Reading a helical minibinder against a DUF86 domain-containing protein

Our target is a DUF86 domain-containing protein from the Parcubacteria group, and this is the chain we work with: MKTEIIEKKLEQIKVLLKELKGLLAKPFSLQGFGMIIIRAAERDFQLVVDTASDINMVIVAEKTGKIPENYWRAFSDLEELGIFDEKVLKQLIQASRLRNVLVHDYDFEEDFERFFNSAKFLLPAFDQYVKIIIKYINK
The binder is a minibinder of 68 residues, and it starts out like this: QDFNYSEKEMVDALATLVRTLLRAGGVKDEEEAAKVVKKEVKEALKGDPKMTEEVIDSLMEKALEKLR

A model of the two together, with the target as the first chain:
Amino acid sequence: MKTEIIEKKLEQIKVLLKELKGLLAKPFSLQGFGMIIIRAAERDFQLVVDTASDINMVIVAEKTGKIPENYWRAFSDLEELGIFDEKVLKQLIQASRLRNVLVHDYDFEEDFERFFNSAKFLLPAFDQYVKIIIKYINK
Amino acid sequence: QDFNYSEKEMVDALATLVRTLLRAGGVKDEEEAAKVVKKEVKEALKGDPKMTEEVIDSLMEKALEKLR
């Protein structure tokens, strides 16, 4: 039923991931335009996580009949569905935590290199997320 | 080297920043997103002798053309 909504959001994630991979392709730098690249990457990363969380909310609501209380719990709620392996799910939860740091932590300017390295490390988990959700909705 | 980015890379980055800001919401249109991005760029590059306001404005204009 809500497969069209999920498919549209998955296409959004694919576009954002392609952009984010491009932004993180060069070595980390805060010199010159490098700060602008990092700012763009932070916004792209936040959108990837938020769009995936929207998908998670739809799936959990359909499966359980209940709307999850918050965005970050939606990844944990998917664990009960058994569609992700433990490693992928752990990395997706890490990504949700990193997203929360970007939104709430005033010190994120001092953490630019940590963000860069963490986001780059976590990108493959979102490639897997997309594949797994596609399989899930096509059952 | 302080400036390892080509004009194309800078234009592409600005276009991405505007597009992602539009997707995130909080701005009503492309013009408002461009103003926000340009203000951030001018502040971040303040004191850079090669990144004058005219250069930044030119890069942003090209970025907006790319989005269309």

Everything I describe, structures and outcomes alike, is computed by a model judging the interface; nothing has been measured, and whether any of these designs binds is unknown.

The site on the target has a greasy middle: Leu23, Phe33, Ile36 and Ile37, with Ala40 close by. Charged residues surround it, namely Glu19, Lys26, Arg39, Arg43 and Asp44, and a loop from Lys26 to Gly32 runs along one side. In the starting design, the binder's Tyr5 lies against Lys26, Phe33, Gly34 and Ile37. Its first helix brings Met10 and Leu14 to Phe33, Ala13 to Ile37 and Leu17 to Ala40 and Arg43. Glu9 forms a salt bridge with Lys26, and Arg19 forms one with Glu19. From the second helix, Val41 meets Ile36 and Leu45 meets Gly32 and Phe33.

The first candidate carries one mutation in the first helix, Leu14→Ile. It is predicted to be tolerated, with no real change, so the starting design remains the best design so far. Leu14 rests on the target's Phe33, and Ile14 does the same. The two side chains are similar in size and equally greasy, which probably explains the even result.

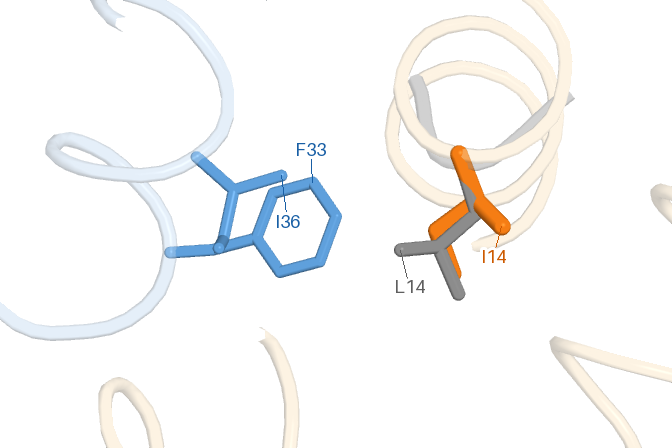
Leu14→Ile in close-up, with the old side chain gray, the new one orange, and the target's Phe33 and Ile36 blue. The close-ups each come from a single predicted structure, whose polar contacts are dashed; some don't hold up in repeat predictions, and the text doesn't count them.

Next come two mutations together, Leu17→Glu + Leu45→Phe. The pair is predicted to be strongly damaging, and we keep the starting design. Leu17 had covered Ala40 and Arg43, and Leu45 had covered Gly32 and Phe33. The model no longer settles on a reliable placement for the binder, so the new contacts can't be read. A charge replacing grease at position 17 may be part of the trouble, but the pair doesn't separate the two changes.

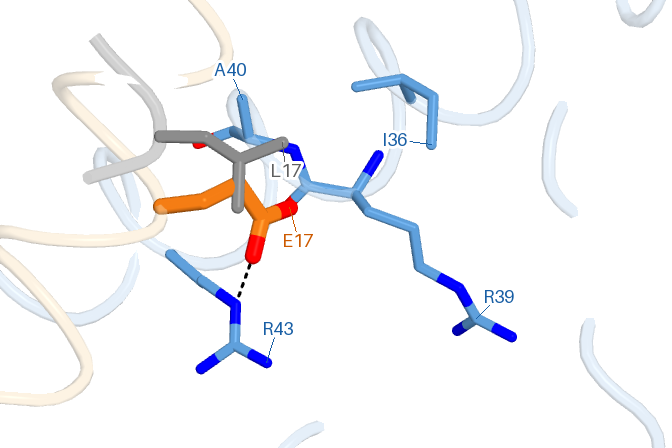
Leu17→Glu in close-up, with the target's Ile36, Arg39, Ala40 and Arg43.

The next candidate is Leu14→Lys + Arg19→Met, both in the first helix. It is expected to hurt badly, and the best design so far is unchanged. Leu14 had sat on Phe33, while Arg19 had paired with Glu19. The predicted pose is again too uncertain to interpret. Lysine is a poor match for a greasy patch, and methionine cannot form a salt bridge, so either mutation could contribute.

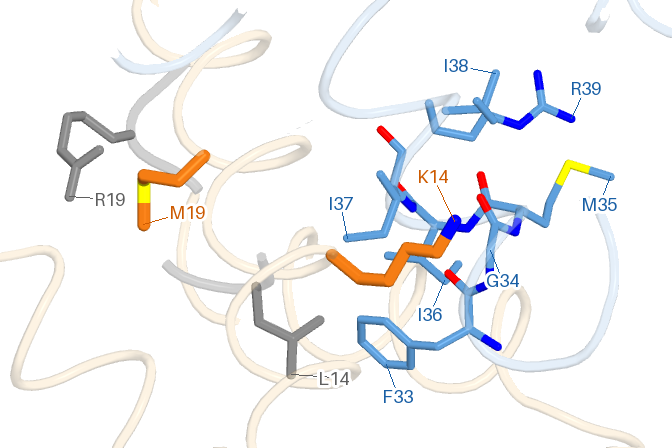
Leu14→Lys + Arg19→Met, with the variant laid onto the earlier design's pose, near the target's Phe33 to Arg39.

Now a small mutation near the binder's start, Asp2→Glu. It is predicted to be tolerated, with nothing gained, and the starting design stays. Neither side chain holds a steady contact with the target, and both carry a negative charge, so there is little here to alter.

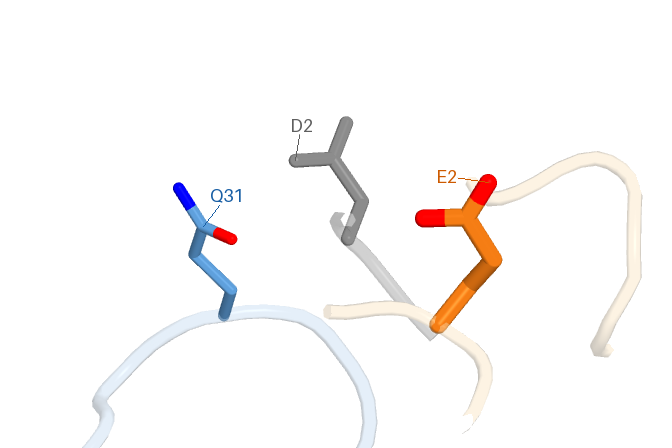
Asp2→Glu in close-up, with the target's Gln31.

Four mutations follow: Gln1→Lys + Ala13→Leu + Thr16→Pro + Ala24→Arg. Together they are predicted to be severely damaging, and the candidate is dropped. Ala13 had touched Ile37, and Thr16 had only brushed Glu19, Leu23 and Asp44; the other two had no steady contact. No trustworthy arrangement of the complex comes out of the model. Proline inside a helix tends to disrupt it, which makes Thr16→Pro a suspect, though not a proven one.

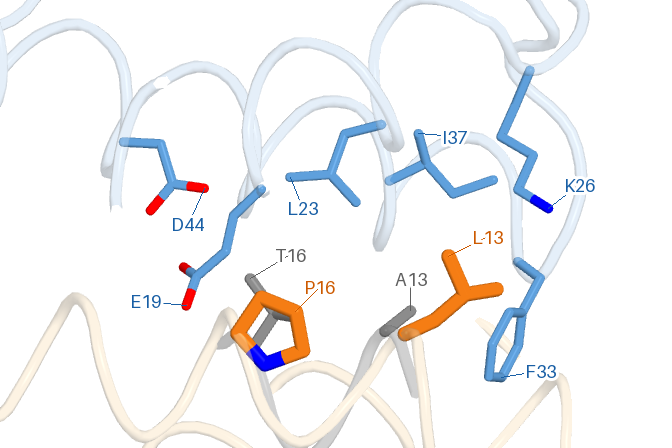
Ala13→Leu + Thr16→Pro in close-up, with the target's Glu19, Leu23, Lys26, Phe33, Ile37 and Asp44.

Next is Asn4→Pro + Lys39→Ala. This pair is predicted to be tolerated at about the same level, so we still carry the starting design. Position 4 hydrogen-bonds to Lys26 through the binder's backbone, and that bond is still present with proline. Position 39 has no steady contact before or after. Phe3 now touches Pro27, with no clear benefit.

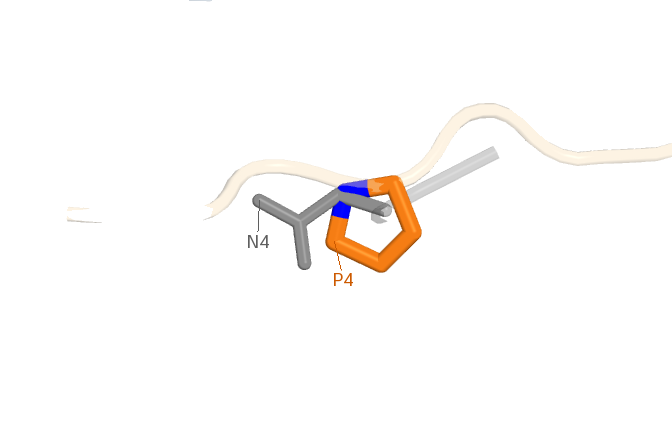
Asn4→Pro in close-up, with no target residue near enough to be drawn.

Another group of four: Asp2→Gly + Tyr5→Leu + Leu14→Lys + Ala44→Ser. The set is expected to hurt a great deal, and it is not kept. Tyr5 had covered Lys26, Phe33, Gly34 and Ile37, Leu14 had covered Phe33, and Ala44 had lightly touched Ile36. The binder's position is now poorly defined. Losing the aromatic ring at 5 and placing a charge at 14 are both plausible causes, but the set can't rank them.

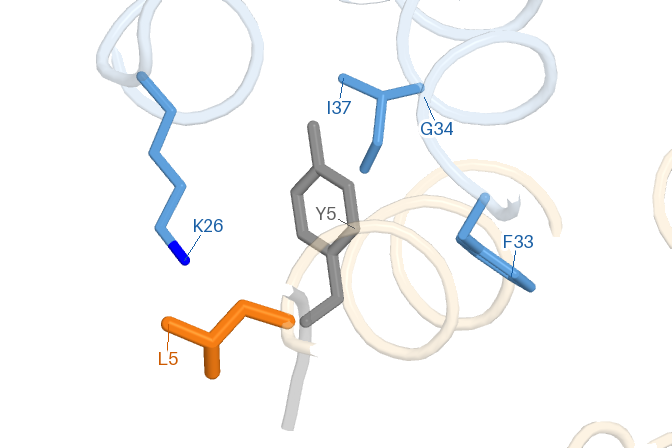
Tyr5→Leu, with the variant laid onto the earlier design's pose, near the target's Lys26, Phe33, Gly34 and Ile37.

In the opening loop we try Phe3→Arg. It is predicted to be tolerated, no better and no worse, and the starting design holds its place. Phe3 had no steady partner; Arg3 reaches Ser29. Meanwhile Leu17 loses its contact with Arg43, so the gain and the loss may roughly cancel.

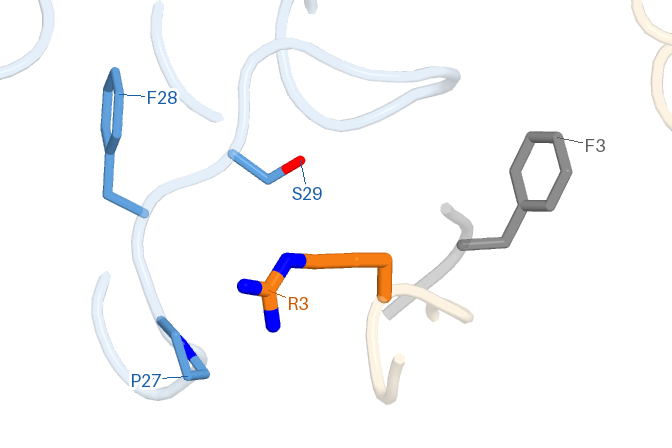
Phe3→Arg, with the old binder laid onto the new pose, near the target's Pro27, Phe28 and Ser29.

Back in the first helix, the mutation is Thr16→Ile. It is predicted to be highly advantageous, and this candidate becomes the best design so far. Thr16 had only grazed Glu19, Leu23 and Asp44, whereas Ile16 sits firmly against all three and adds Ala40. Arg19 also gains a salt bridge with Asp44. As the only change, Thr16→Ile earns the credit, probably because a larger, greasier side chain fills this spot better.

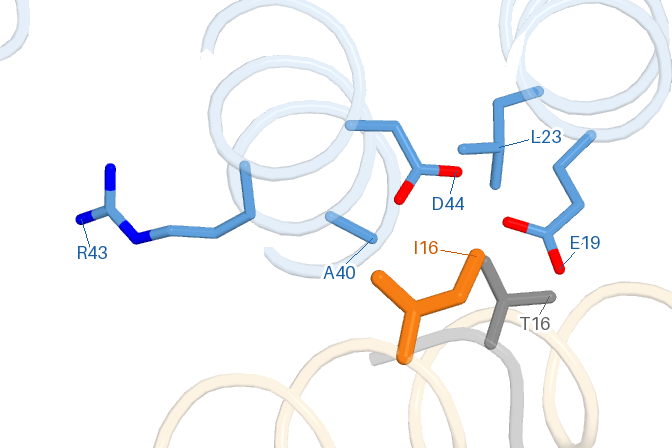
Thr16→Ile in close-up, with the target's Glu19, Leu23, Ala40, Arg43 and Asp44.

On that design we test Tyr5→Met. It is predicted to be strongly damaging, so the Ile16 design goes forward unchanged. Met5 still touches Phe33 and Ile37 but gives up Lys26 and Gly34, and the neighboring backbone hydrogen bond from Asn4 to Lys26 disappears. Methionine is greasy but not aromatic, which suggests that the ring of Tyr5 matters here.

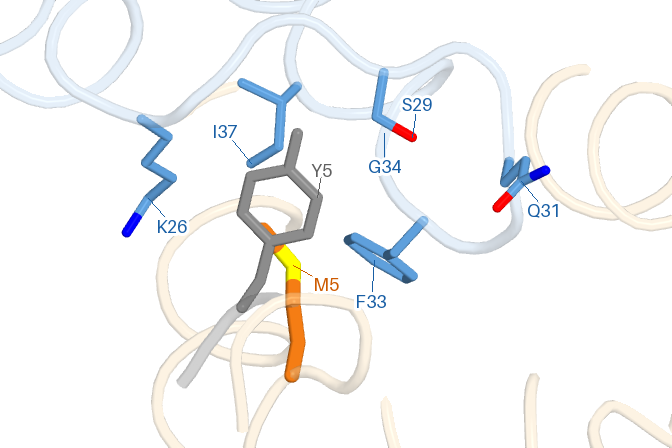
Tyr5→Met in close-up, with the target's Lys26, Ser29, Gln31, Phe33, Gly34 and Ile37.

Two loop positions change next, Phe3→Asp + Met51→Tyr. The pair is expected to help, and it becomes the best design so far. Position 3 has no steady contact either way. Met51 had rested on Phe33; Tyr51 keeps that and adds Gly32. An aromatic side chain against Phe33 is a reasonable explanation, but the pair leaves the credit undivided.

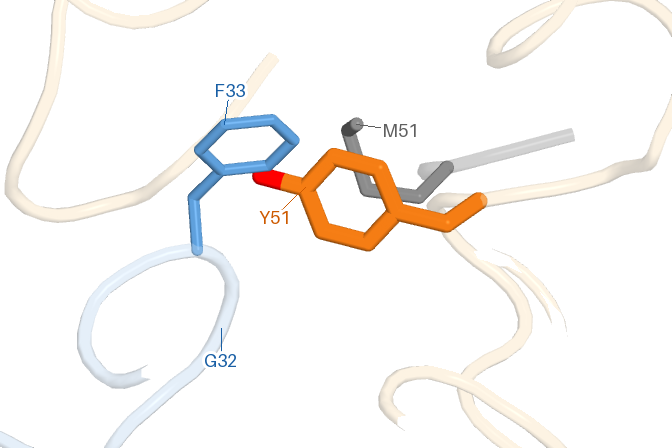
Met51→Tyr in close-up, with the target's Gly32 and Phe33.

Now four mutations at once: Asn4→Pro + Met10→Gln + Thr20→Ser + Ala44→Glu. The group is predicted to be advantageous, and it takes over as the best design so far. Pro4 loses a hydrogen bond to Ser29, keeps the backbone one to Lys26 and gains contact with Gln31. Gln10 stays on Phe33, and Ser20 stays on Arg43. Glu44 sits fully on Met35 and Ile36, which Ala44 had only skimmed. Asp3 also meets Gly32, and Leu59 meets Phe33. Glu44's longer side chain may help, but the gain belongs to the group.

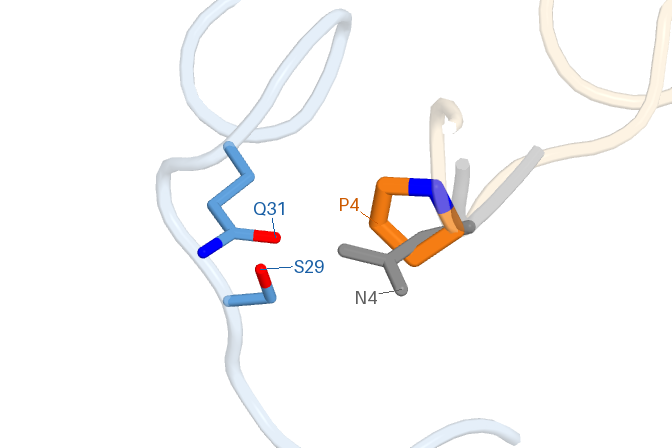
Asn4→Pro in close-up, with the target's Ser29 and Gln31.

With those in place, we look at Gln1→Ser + Thr52→Pro. The pair is predicted to be tolerated, without improvement, so the best design so far keeps Gln1 and Thr52. Gln1 had a hydrogen bond to Gln31, which the shorter Ser1 loses. Position 52 touches nothing steadily in either version. The lost bond probably contributes little.

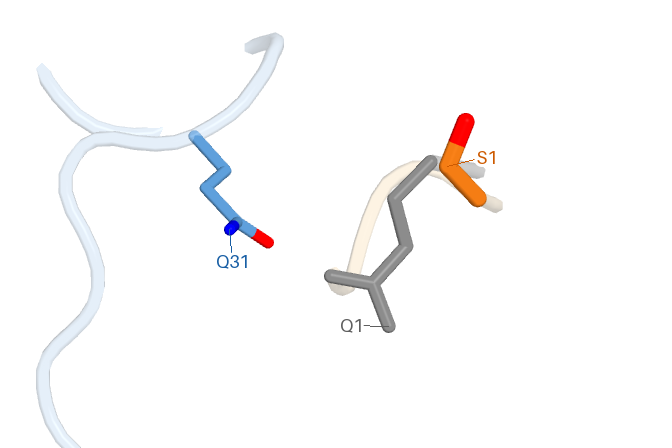
Gln1→Ser in close-up, with the target's Gln31.

The next set is Asp3→Thr + Tyr5→Leu + Glu9→Leu + Ile16→Leu. It is predicted to be very damaging, and none of it is kept. Thr3 only grazes Lys26, where Asp3 had met Gly32 and Phe33 and hydrogen-bonded to the backbone of Phe33. Leu5 loses Lys26 and Gly34. Leu9 touches Leu23, Lys26 and Ile37 but, having no charge, cannot keep the salt bridge with Lys26. Leu16 gains Arg43 and loses Leu23. Elsewhere, Pro4's contacts and the Arg19 to Asp44 salt bridge vanish. Losses this widespread fit the outcome, without singling out a culprit.

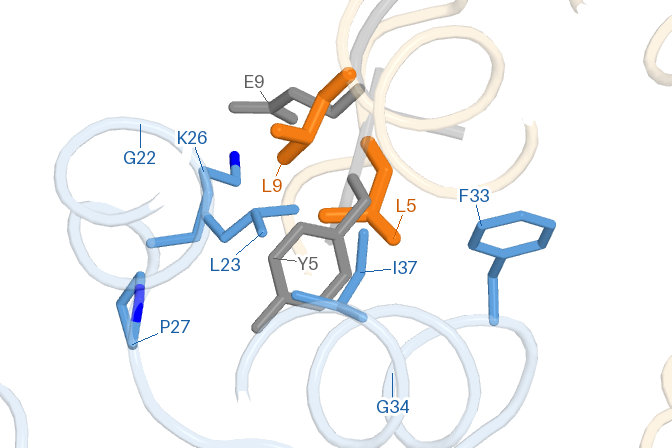
Tyr5→Leu + Glu9→Leu in close-up, with the target's Gly22, Leu23, Lys26, Pro27, Phe33, Gly34 and Ile37.

At position 9 alone, consider Glu9→Asp. It is predicted to be tolerated, about level with its parent, so Glu9 stays. The salt bridge with Lys26 persists, although the shorter Asp9 no longer lies against that residue. Pro4 picks up Ser29 and Ala13 picks up Ile36. Keeping the negative charge is the likely reason little changes.

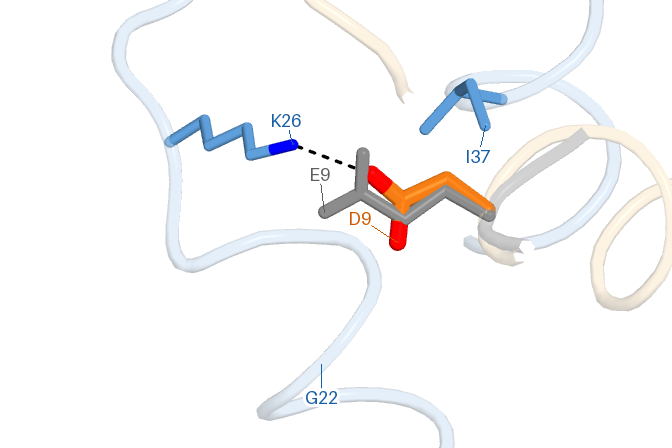
Glu9→Asp in close-up, with the target's Gly22, Lys26 and Ile37.

Position 2 returns with Asp2→Asn. This too is predicted to be tolerated, with no meaningful shift, and Asp2 is retained. Asp2 has no steady contact, and Asn2 gives only a passing touch to Gln31. Removing a charge that has no partner would be expected to matter little.

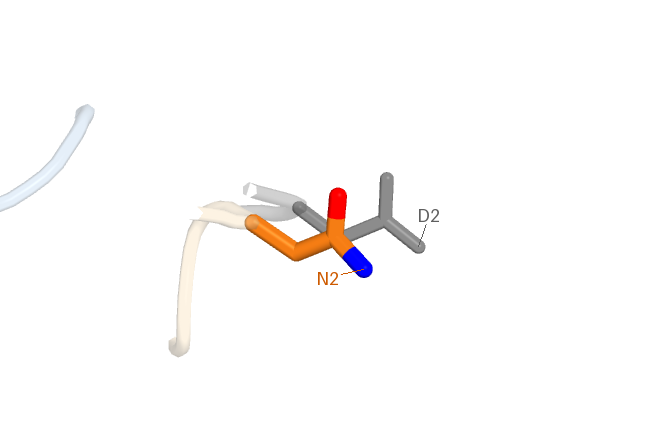
Asp2→Asn in close-up, with no target residue near enough to be drawn.

Then we have Glu9→Asp + Arg19→Leu. The pair is predicted to be tolerated, ranking about even, and the best design so far stands. Asp9 keeps both its packing and its salt bridge with Lys26. Leu19 loses the salt bridges to Glu19 and Asp44, and just skims Glu19. In the loop, Pro4 swaps Lys26 and Gln31 for Pro27, Asp3 leaves Gly32, and Tyr5 gains contact with Pro27 and a hydrogen bond to its backbone. Those gains may offset the lost charge pairs.

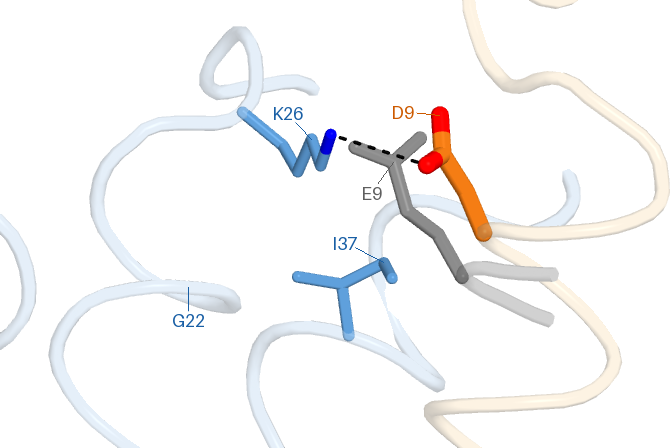
Glu9→Asp in close-up, with the target's Gly22, Lys26 and Ile37.

So the overall best is the candidate that joined Pro4, Gln10, Ser20 and Glu44 to the earlier Asp3, Ile16 and Tyr51. It is predicted to be far better than the starting design, and its full sequence is: QDDPYSEKEQVDALAILVRSLLRAGGVKDEEEAAKVVKKEVKEELKGDPKYTEEVIDSLMEKALEKLR

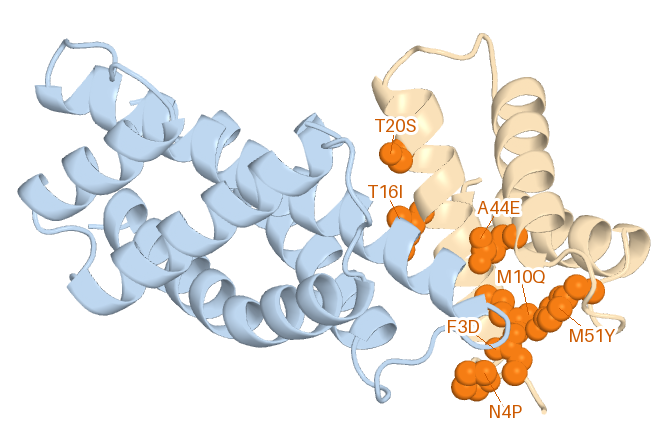
The whole final complex, with the target pale blue, the binder pale orange, and the side chains that differ from the start shown as orange spheres.

What does this target want from a binder? The predictions favor a greasy, well-filled first helix. Position 16 gives the clearest lesson: isoleucine against Leu23 and Ala40, between Glu19 and Asp44, is strongly preferred to threonine. Position 14 accepts leucine or isoleucine against Phe33, while lysine appears only in sets that fail. Leucine at 17 is the safer choice for Ala40, since glutamate there was tried only in a failing pair.

Position 5 favors tyrosine over Lys26, Phe33, Gly34 and Ile37. Methionine alone is predicted to hurt badly, and leucine appears only in failing groups. Position 9 favors a negative charge facing Lys26, with glutamate and aspartate about equal. Tyrosine at 51 and glutamate at 44 look promising, but each arrived with other mutations. Arginine at 19 makes sensible salt bridges with Glu19 and Asp44, yet the model can do without them when the loop contacts shift.

Positions 1 and 2 look forgiving toward modest changes. What the predictions advise against is trimming the tyrosine at 5, placing charge where the helix meets Phe33 or Ala40, and, more tentatively, putting proline in the middle of the first helix.